Student: The target is a signaling protein from Actinomyces, or possibly one domain of it. Its site is a set of strands with adjoining loops and a short stretch of helix.

The target sequence is: MTRTRQFEATTYLKAAHPEAIPELARKLNALARERARGRKDLAVIEVRPAPSISSVIISLEVSSEVPSGAARIAREFLNPVLDLMDGGHAFESFSRELAYA

The starting design, a helical minibinder of 84 residues, is: HYTMEELRRENLNNLEDWYRNLSSFISTLGKPRKMRRLRRYLRRARRRLRRRVRRARSQDDLEEIGREMRRVRREILRVAEAGD

Predicted starting complex, target first:
Amino acid sequence: MTRTRQFEATTYLKAAHPEAIPELARKLNALARERARGRKDLAVIEVRPAPSISSVIISLEVSSEVPSGAARIAREFLNPVLDLMDGGHAFESFSRELAYA
Amino acid sequence: HYTMEELRRENLNNLEDWYRNLSSFISTLGKPRKMRRLRRYLRRARRRLRRRVRRARSQDDLEEIGREMRRVRREILRVAEAGD
């Protein structure tokens, strides 16, 4: 019987303009937390501006039996959120990581 | 239902993503001595953690590894933010 485990899914979202990062972080934080409301399998841990790497960093706590399930849940949650930000053009690129929490 | 071999493989991939992301972060700091210190710290941590993943016998072992990955990330951020 596989048990539910906790994972931290972190995404680094690179923006073209570092000066926009504080506002992008605030908007992402508000939208992500609204979309996460009421979910049992996912919570937003933090949305952090990281201007030194021209990025916004979002960390999610995800419940899943295995790492690949957590990664999928995180992607399926975050992609629609990003699509709502500036028609999907707020960020140039992203990179992801996953770890047991 | 996943095998331990599959879980170890997935965690090695996750560890490589973690290493790549932190390496990229360190490269942006613009302070050569600090960058050298943090790169060395990260490389040593990566070697230890890869070894532990390959030897892991359970998801509990992998959870301990994940906690260490997060601890290493926190330390790198702490040192990066320090003025010295």
């Amino acid at each position: 019987m596989t048990r539910t485990r906790q994972f931290e899914a972190t995404t680094y979202l690179k923006a073209a303009h570092p000066e926009a990062i504080p506002e992008l972080a605030r908007k992402l934080n508000a939208l992500a937390r609204e979309r996460a409301r009421g979910r049992k399998d996912l919570a937003v841990i933090e949305v952090r501006p990281a201007p030194s790497i021209s990025s916004v960093i979002i960390s999610l706590e995800v419940s899943s039996e295995v790492p690949s399930g957590a990664a999928r849940i995180a992607r399926e949650f975050l992609n629609p959120v990003l699509d709502l930000m500036d028609g999907g053009h707020a960020f140039e690129s992203f990179s992801r990581e996953l770890a047991y929490a | 239902h996943y095998t331990m071999e599959e879980l170890r493989r997935e965690n090695l991939n996750n560890l490589e993503d973690w290493y790549r992301n932190l390496s990229s972060f360190i490269s942006t700091l613009g302070k050569p001595r600090k960058m050298r210190r943090l790169r060395r710290y990260l490389r040593r941590a990566r070697r230890r953690l890869r070894r532990r993943v390959r030897r892991a016998r359970s998801q509990d072992d992998l959870e301990e590894i994940g906690r260490e990955m997060r601890r290493v990330r926190r330390e790198i951020l702490r040192v990066a933010e320090a003025g010295d």

Tutor: All the structures and binding effects we discuss are computed predictions, not experimental findings. Mutations are always in the binder, and each trial builds on the running best, initially the starting design.

Student: Where does Y2V+E10I stand relative to the running best?

Tutor: Behind it, by prediction. Binder loop residue Y2 rests on target V66 and hydrogen-bonds to target S68, whereas valine only grazes V66. In helix 1, E10I trades contact with target S68 for P67. Losing the hold on S68 may matter, but neither mutation is tested alone.

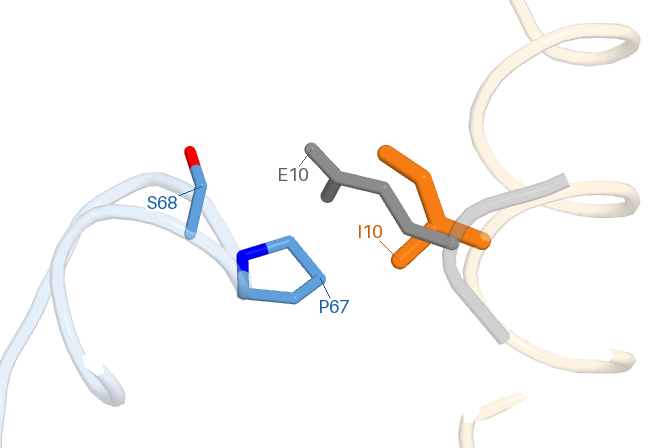
E10I is shown with target P67 and S68, with the old side chain gray, the new one orange and target residues blue. Dashes in these pictures mark polar contacts in a single prediction; a bond that most other predictions lack is treated as absent in the text.

Student: Does L7Y improve or worsen binding?

Tutor: It improves predicted binding and is carried forward. Both side chains lie against target P67 from helix 1. Elsewhere, binder R70 gains a hydrogen bond to the backbone of target Y100, and binder R73 exchanges its bond to target Y12 for links to E8 and T10. Some packing is lost too, but the benefit may come from these wider adjustments.

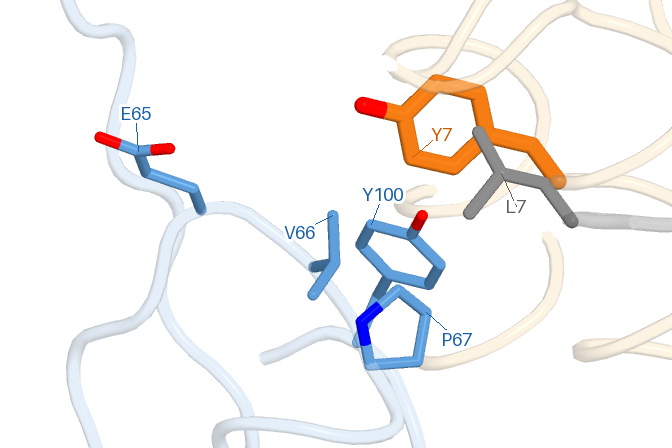
L7Y is shown with target E65, V66, P67 and Y100.

Student: Might D17G+L77Y be expected to bind more poorly?

Tutor: Yes, far poorer binding is expected. Binder D17 in helix 1 touches target E97, and binder L77 in helix 3 brushes target R48 and I57. The variant cannot be placed reliably, so its contacts are unknown. Glycine could loosen the helix, or tyrosine could crowd the interface.

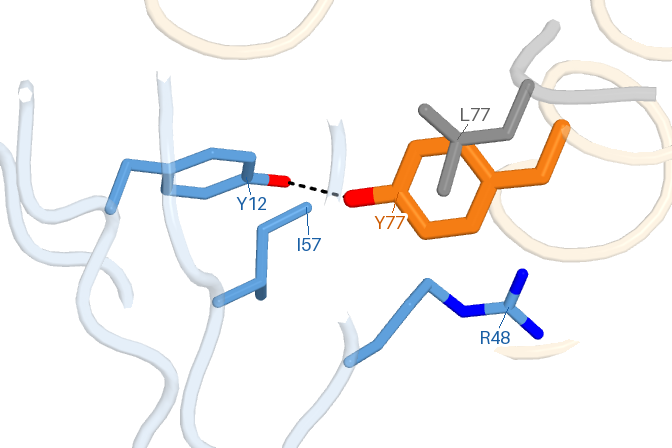
L77Y is shown with target Y12, R48 and I57.

Student: Would R46Y bind better or worse than the running best?

Tutor: Neither; it is predicted to be about the same, and is not kept. This position is in helix 2, where neither side chain makes lasting contact with the target.

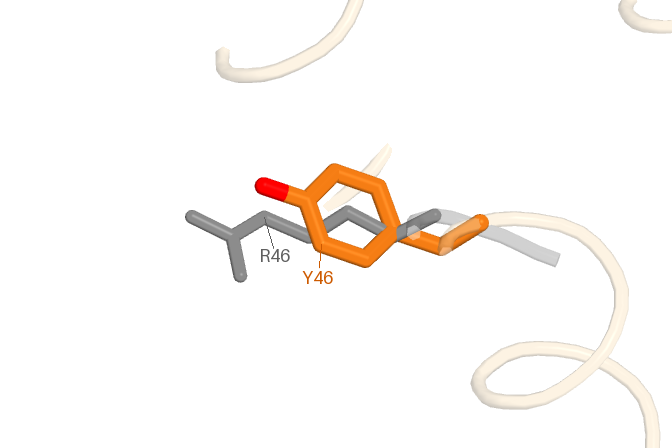
R46Y is shown, with no target residue near enough to draw.

Student: Is Q59M+R74Q predicted to be the better binder?

Tutor: No, it is predicted worse. Both positions are in helix 3. Methionine keeps Q59's packing against target R5 and Y100 but loses the hydrogen bond to Y100. Binder Q74 adds hydrogen bonds to target E46 and R48, where arginine has no steady partner. These apparently fail to offset the losses, which include binder D60's salt bridge to target R5.

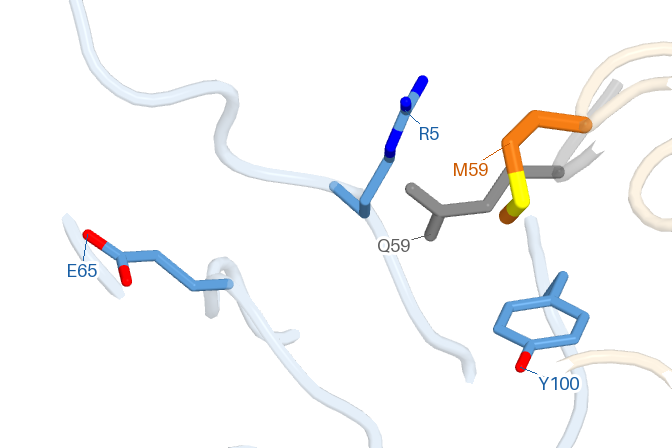
Q59M is shown with target R5, E65 and Y100.

Student: Where does L22Y+F25Y stand against the running best?

Tutor: Far behind, in the prediction. In helix 1, L22 grazes target Y12 and F25 rests on target I53. No dependable bound arrangement emerges with the tyrosines. Their added bulk and hydroxyls may suit this patch poorly, though either mutation could be responsible.

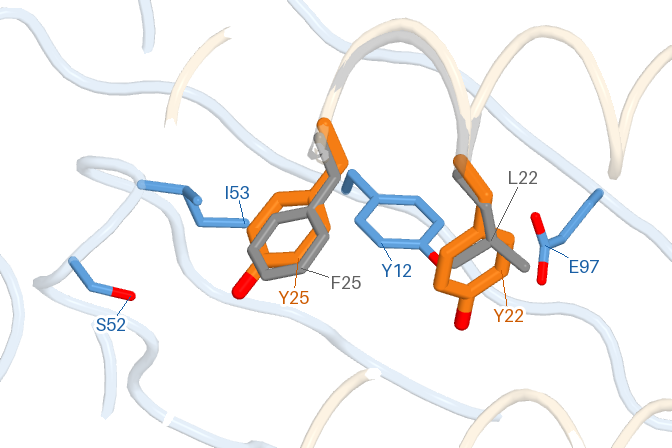
L22Y+F25Y is laid onto the earlier design's pose, with target Y12, S52, I53 and E97.

Student: Can you tell me whether Y2A+E81K improves or worsens binding?

Tutor: It greatly worsens predicted binding. Alanine gives up the binder loop's contacts with target V66 and S68. Binder position 81, in helix 3, has no stable partner before or after, although reversing its charge could matter at a distance. The two effects cannot be separated.

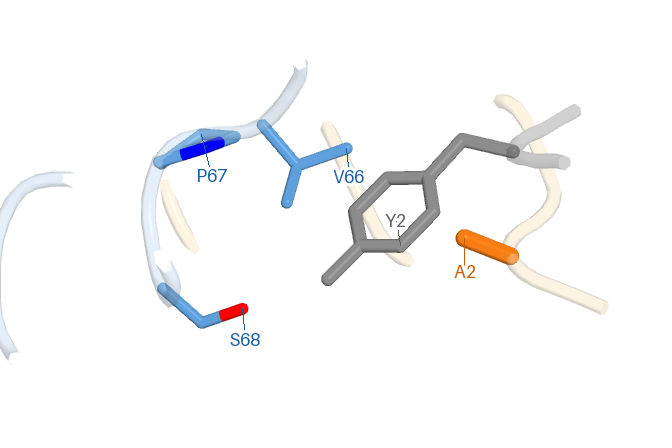
Y2A is shown with target V66, P67 and S68.

Student: Might F25L bind more poorly?

Tutor: No, it is expected to bind better, and it joins L7Y in the running best. Leucine keeps the helix 1 contact with target I53 and also reaches target Y12, against which binder R73 now packs too. A smaller, branched hydrophobic side chain seems to fit here better than a flat ring.

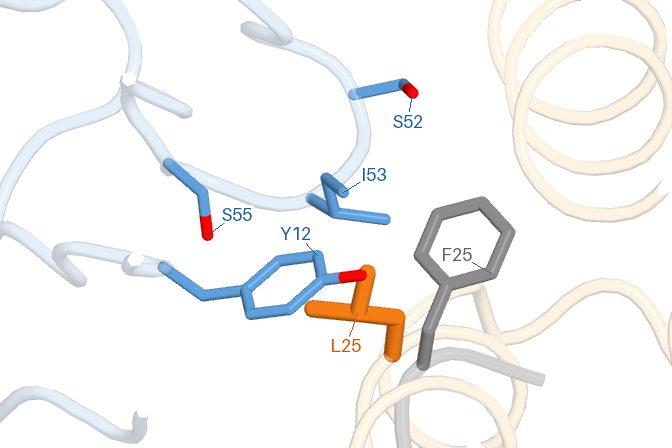
F25L is shown with target Y12, S52, I53 and S55.

Student: Would G83P bind better or worse?

Tutor: About the same, as modelled, so the running best stands. Neither residue engages the target from the binder's terminal loop, which may be why proline's stiffness makes little difference.

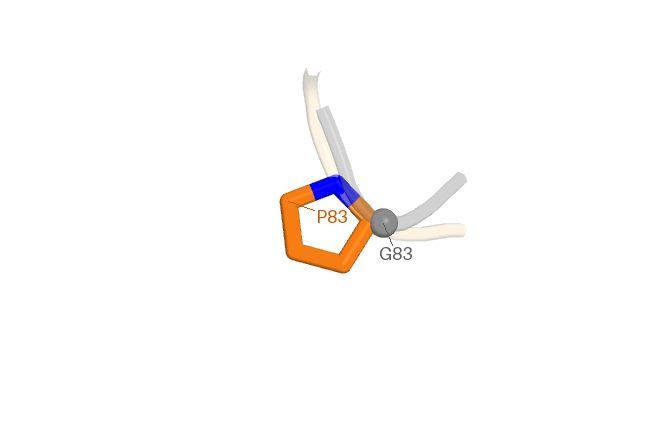
G83P is shown, with no target residue near enough to draw.

Student: Is Q59M+E63T predicted to be the better binder?

Tutor: No, it is predicted comparable and is not kept. Binder M59 again packs against target R5 and Y100 without the hydrogen bond. One helical turn along, E63T gives up a salt bridge to target R5 and contact with Y100, but touches target A101 and bonds to its backbone. Binder Y7 also picks up target R5, so the new contacts may balance the lost ones.

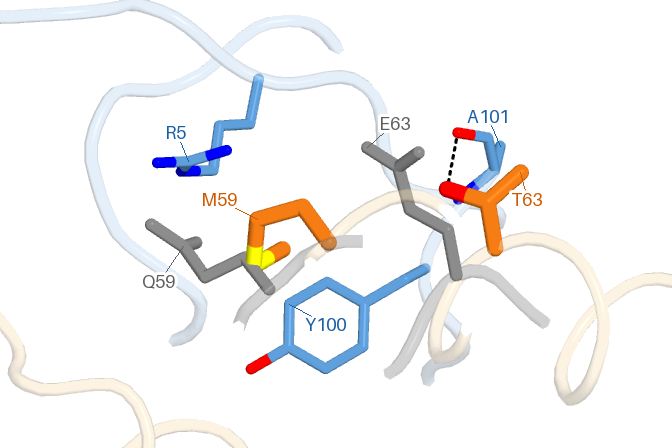
Q59M+E63T is shown with target R5, Y100 and A101.

Student: Where does D17H+E63L stand relative to the running best?

Tutor: Far behind in predicted binding. Histidine loses D17's contact with target E97. Leucine still touches target Y100 but cannot replace E63's salt bridge to target R5. Unlike threonine, it offers no side-chain hydrogen bond in exchange, which may contribute, though D17H could also account for the drop.

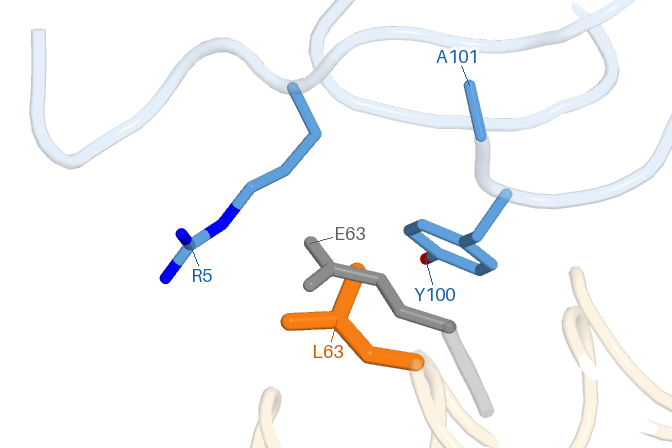
E63L is shown with target R5, Y100 and A101.

Student: Does N21W improve or worsen binding?

Tutor: It worsens it sharply, by prediction. Binder N21, in helix 1, touches target Y12 and hydrogen-bonds to target S95, E97 and the backbone of R96. Tryptophan lies against target Y12 and I53 but makes none of those bonds, and binder L25 loses contact with Y12. A small amide appears to suit this polar stretch of strand much better.

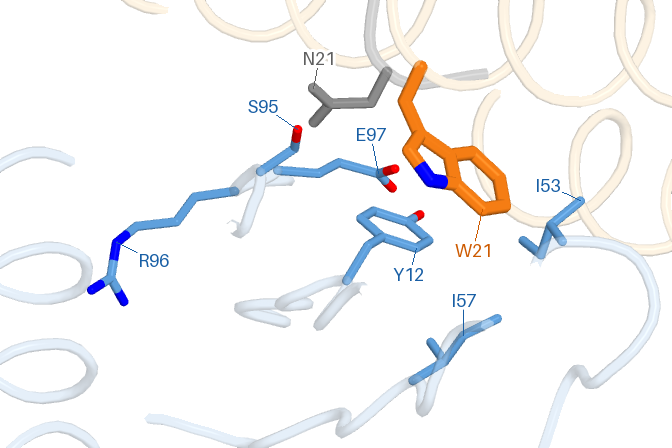
N21W is shown with target Y12, I53, I57, S95, R96 and E97.

Student: Might Y7L+R73V be expected to bind more poorly?

Tutor: No, better binding is expected, and this becomes the running best. Binder position 7 returns to leucine, leaving target P67 and only brushing V66. In helix 3, R73 has salt bridges to target E8 and E97 and contacts with T10 and Y12, while valine simply rests against E97. Binder E10 gains a hydrogen bond to target S68. The contacts do not readily explain the gain, and no variant isolates R73V.

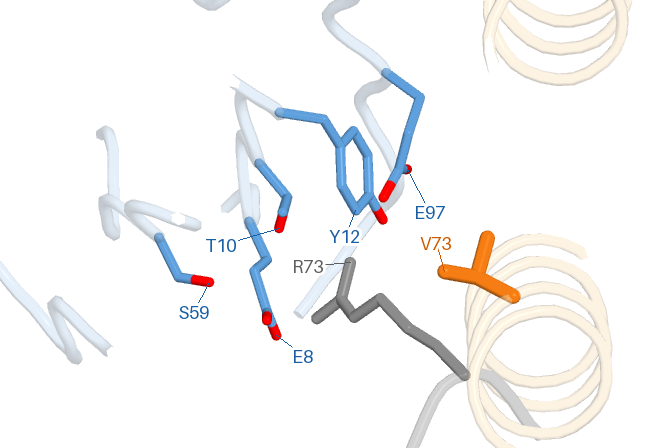
R73V is shown with target E8, T10, Y12, S59 and E97.

Student: Would G66L bind better or worse than the running best?

Tutor: Far worse, as computed. Binder G66, in helix 3, sits lightly against target A99 and Y100. Leucine reaches target F7 and A101, but the binder shifts, and its N11 and N14 lose their hydrogen bonds to target Y100 and L98. Having no side chain probably lets glycine bring the helix close to the strand.

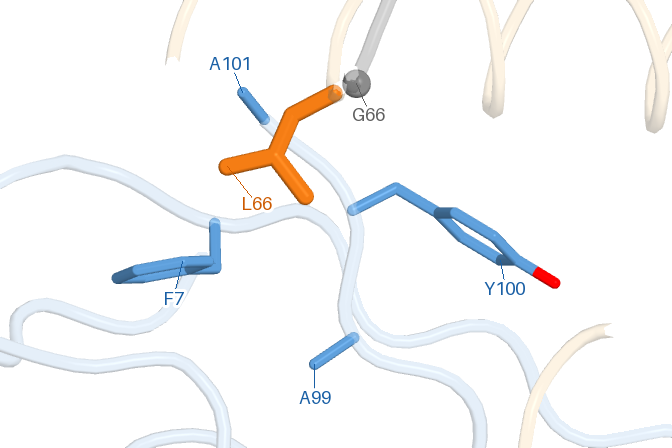
G66L is shown with target F7, A99, Y100 and A101.

Student: Is H1S predicted to be the better binder?

Tutor: No, it is predicted comparable, so histidine stays. At the binder's tip, H1 skims target E65, while serine skims target M1 and T2. Such light contacts probably contribute little.

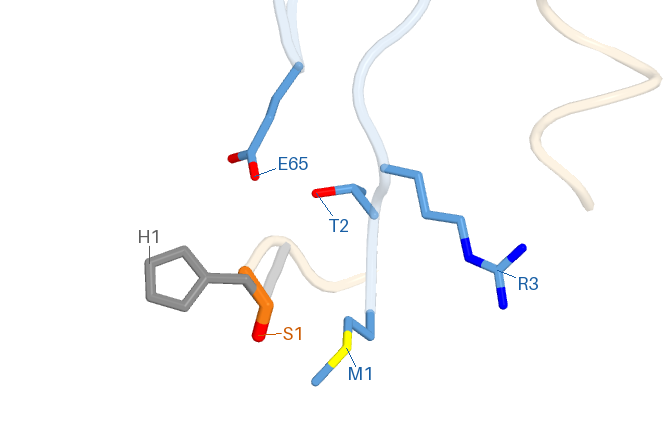
H1S is shown with target M1, T2, R3 and E65.

Student: Where does N21R stand against the running best?

Tutor: Behind it, in the model. Binder N21 lies against target S95 and R96 and bonds to the R96 backbone. Arginine instead engages target E97 and L98, forming a salt bridge with E97. The binder shifts, and its N11 and N14 again lose their bonds to target Y100 and L98. The longer side chain seems to gain its charge pair at the expense of the overall fit.

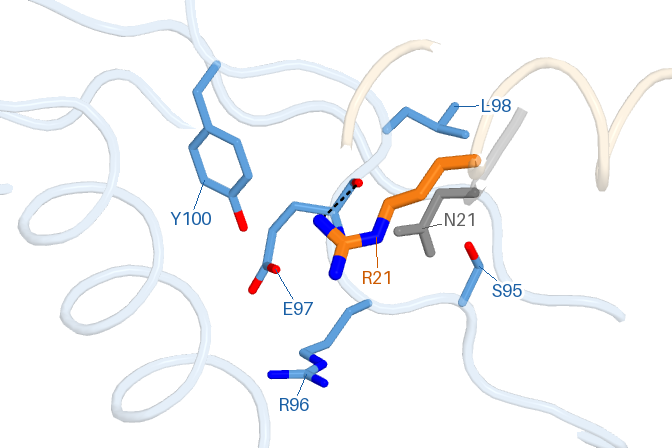
N21R is shown with target S95, R96, E97, L98 and Y100.

Student: Does E81G improve or worsen binding?

Tutor: Neither; the prediction looks neutral, and it is not kept. In the running best, E81 now forms a salt bridge with target R48 and touches target I53. Glycine loses both, but the binder's backbone at positions 80 to 82 forms hydrogen bonds with target S52 and R48, which may compensate.

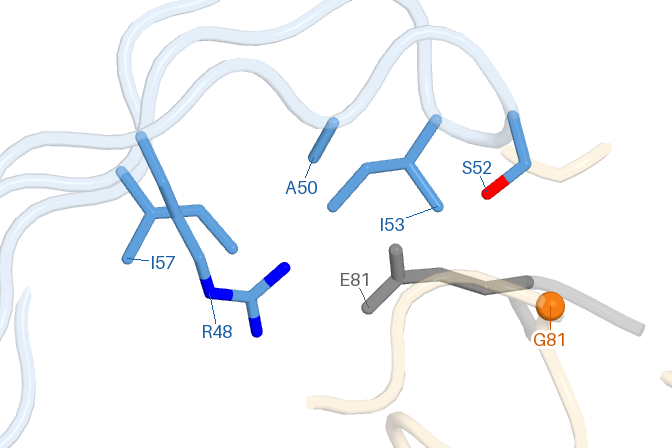
E81G is shown with target R48, A50, S52, I53 and I57.

Student: Might Y2L bind more poorly?

Tutor: No, similar binding is expected, and tyrosine stays. Binder Y2 now rests against target E65 and V66, and leucine preserves the V66 contact. A side chain large enough to pack there may suffice, without needing a ring.

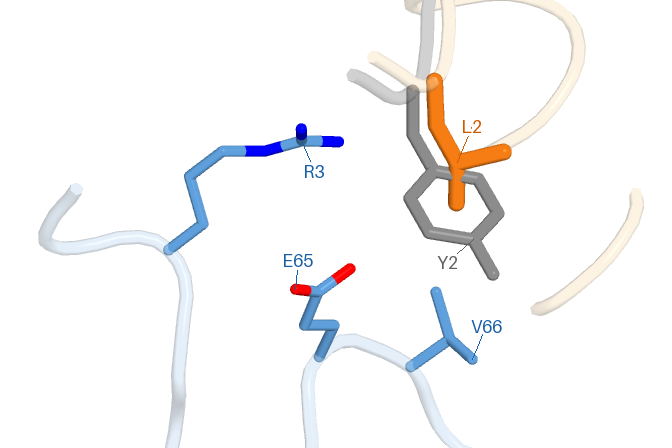
Y2L is shown with target R3, E65 and V66.

Student: Would E81H bind better or worse than the running best?

Tutor: Worse, by prediction. Histidine loses the salt bridge to target R48 and the packing against I53, and only grazes target S52. Binder L29 also leaves I53, and binder Q59 loses its bond to target Y100. The backbone bonds seen with glycine do not appear, which may explain the difference.

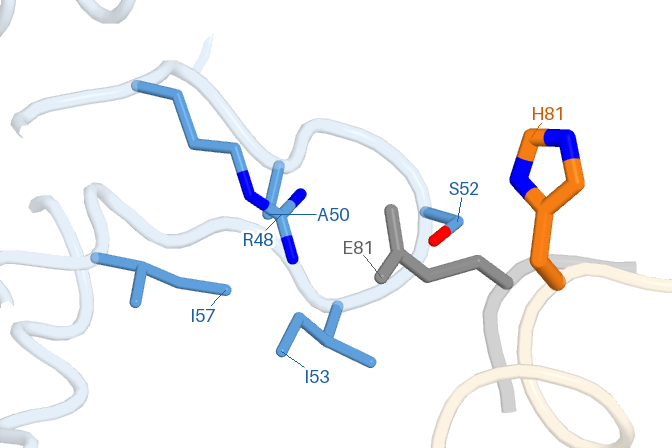
E81H is shown with target R48, A50, S52, I53 and I57.

Student: Which design is the best overall?

Tutor: The one from the Y7L+R73V trial. Because position 7 is back to leucine, it differs from the start only by F25L+R73V. It is predicted to bind far better than the start, and its interface is modelled with confidence.

Its sequence is: HYTMEELRRENLNNLEDWYRNLSSLISTLGKPRKMRRLRRYLRRARRRLRRRVRRARSQDDLEEIGREMRRVVREILRVAEAGD

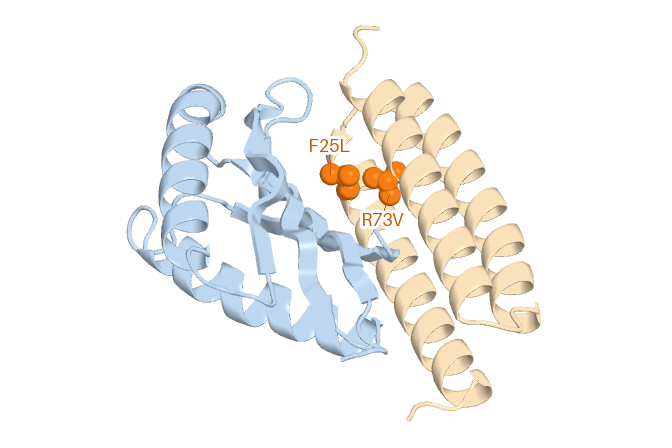
The whole final complex is shown with the target pale blue, the binder pale orange and the side chains of F25L+R73V as orange spheres.

Student: What does this target want from a binder?

Tutor: The predictions favor helices 1 and 3 lying close along the target stretch from S95 to Y100. Small polar side chains supply hydrogen bonds: binder N11 and Q59 to target Y100, and binder N14 and N21 to the backbones of target L98 and R96. Glycine at binder position 66 appears to allow that close approach.

They also favor moderately sized hydrophobic residues, with binder L25 and L77 against target Y12, L29 against target I53, L62 against target Y100 and M69 against target A99. Binder V73 rests on target E97, though its benefit is seen only alongside Y7L. Tyrosine or leucine at binder position 2 covers target V66. Binder E63, R70 and E81 pair with the opposite charges of target R5, E8 and R48, respectively, although the pairs at 63 and 81 seem replaceable when backbone hydrogen bonds form instead.

The predictions argue against tryptophan or arginine at binder position 21, leucine at 66 and histidine at 81. With less certainty, since the mutations come in pairs, they also discourage shrinking binder position 2 to valine or alanine, replacing D17, or putting tyrosines at 22, 25 and 77.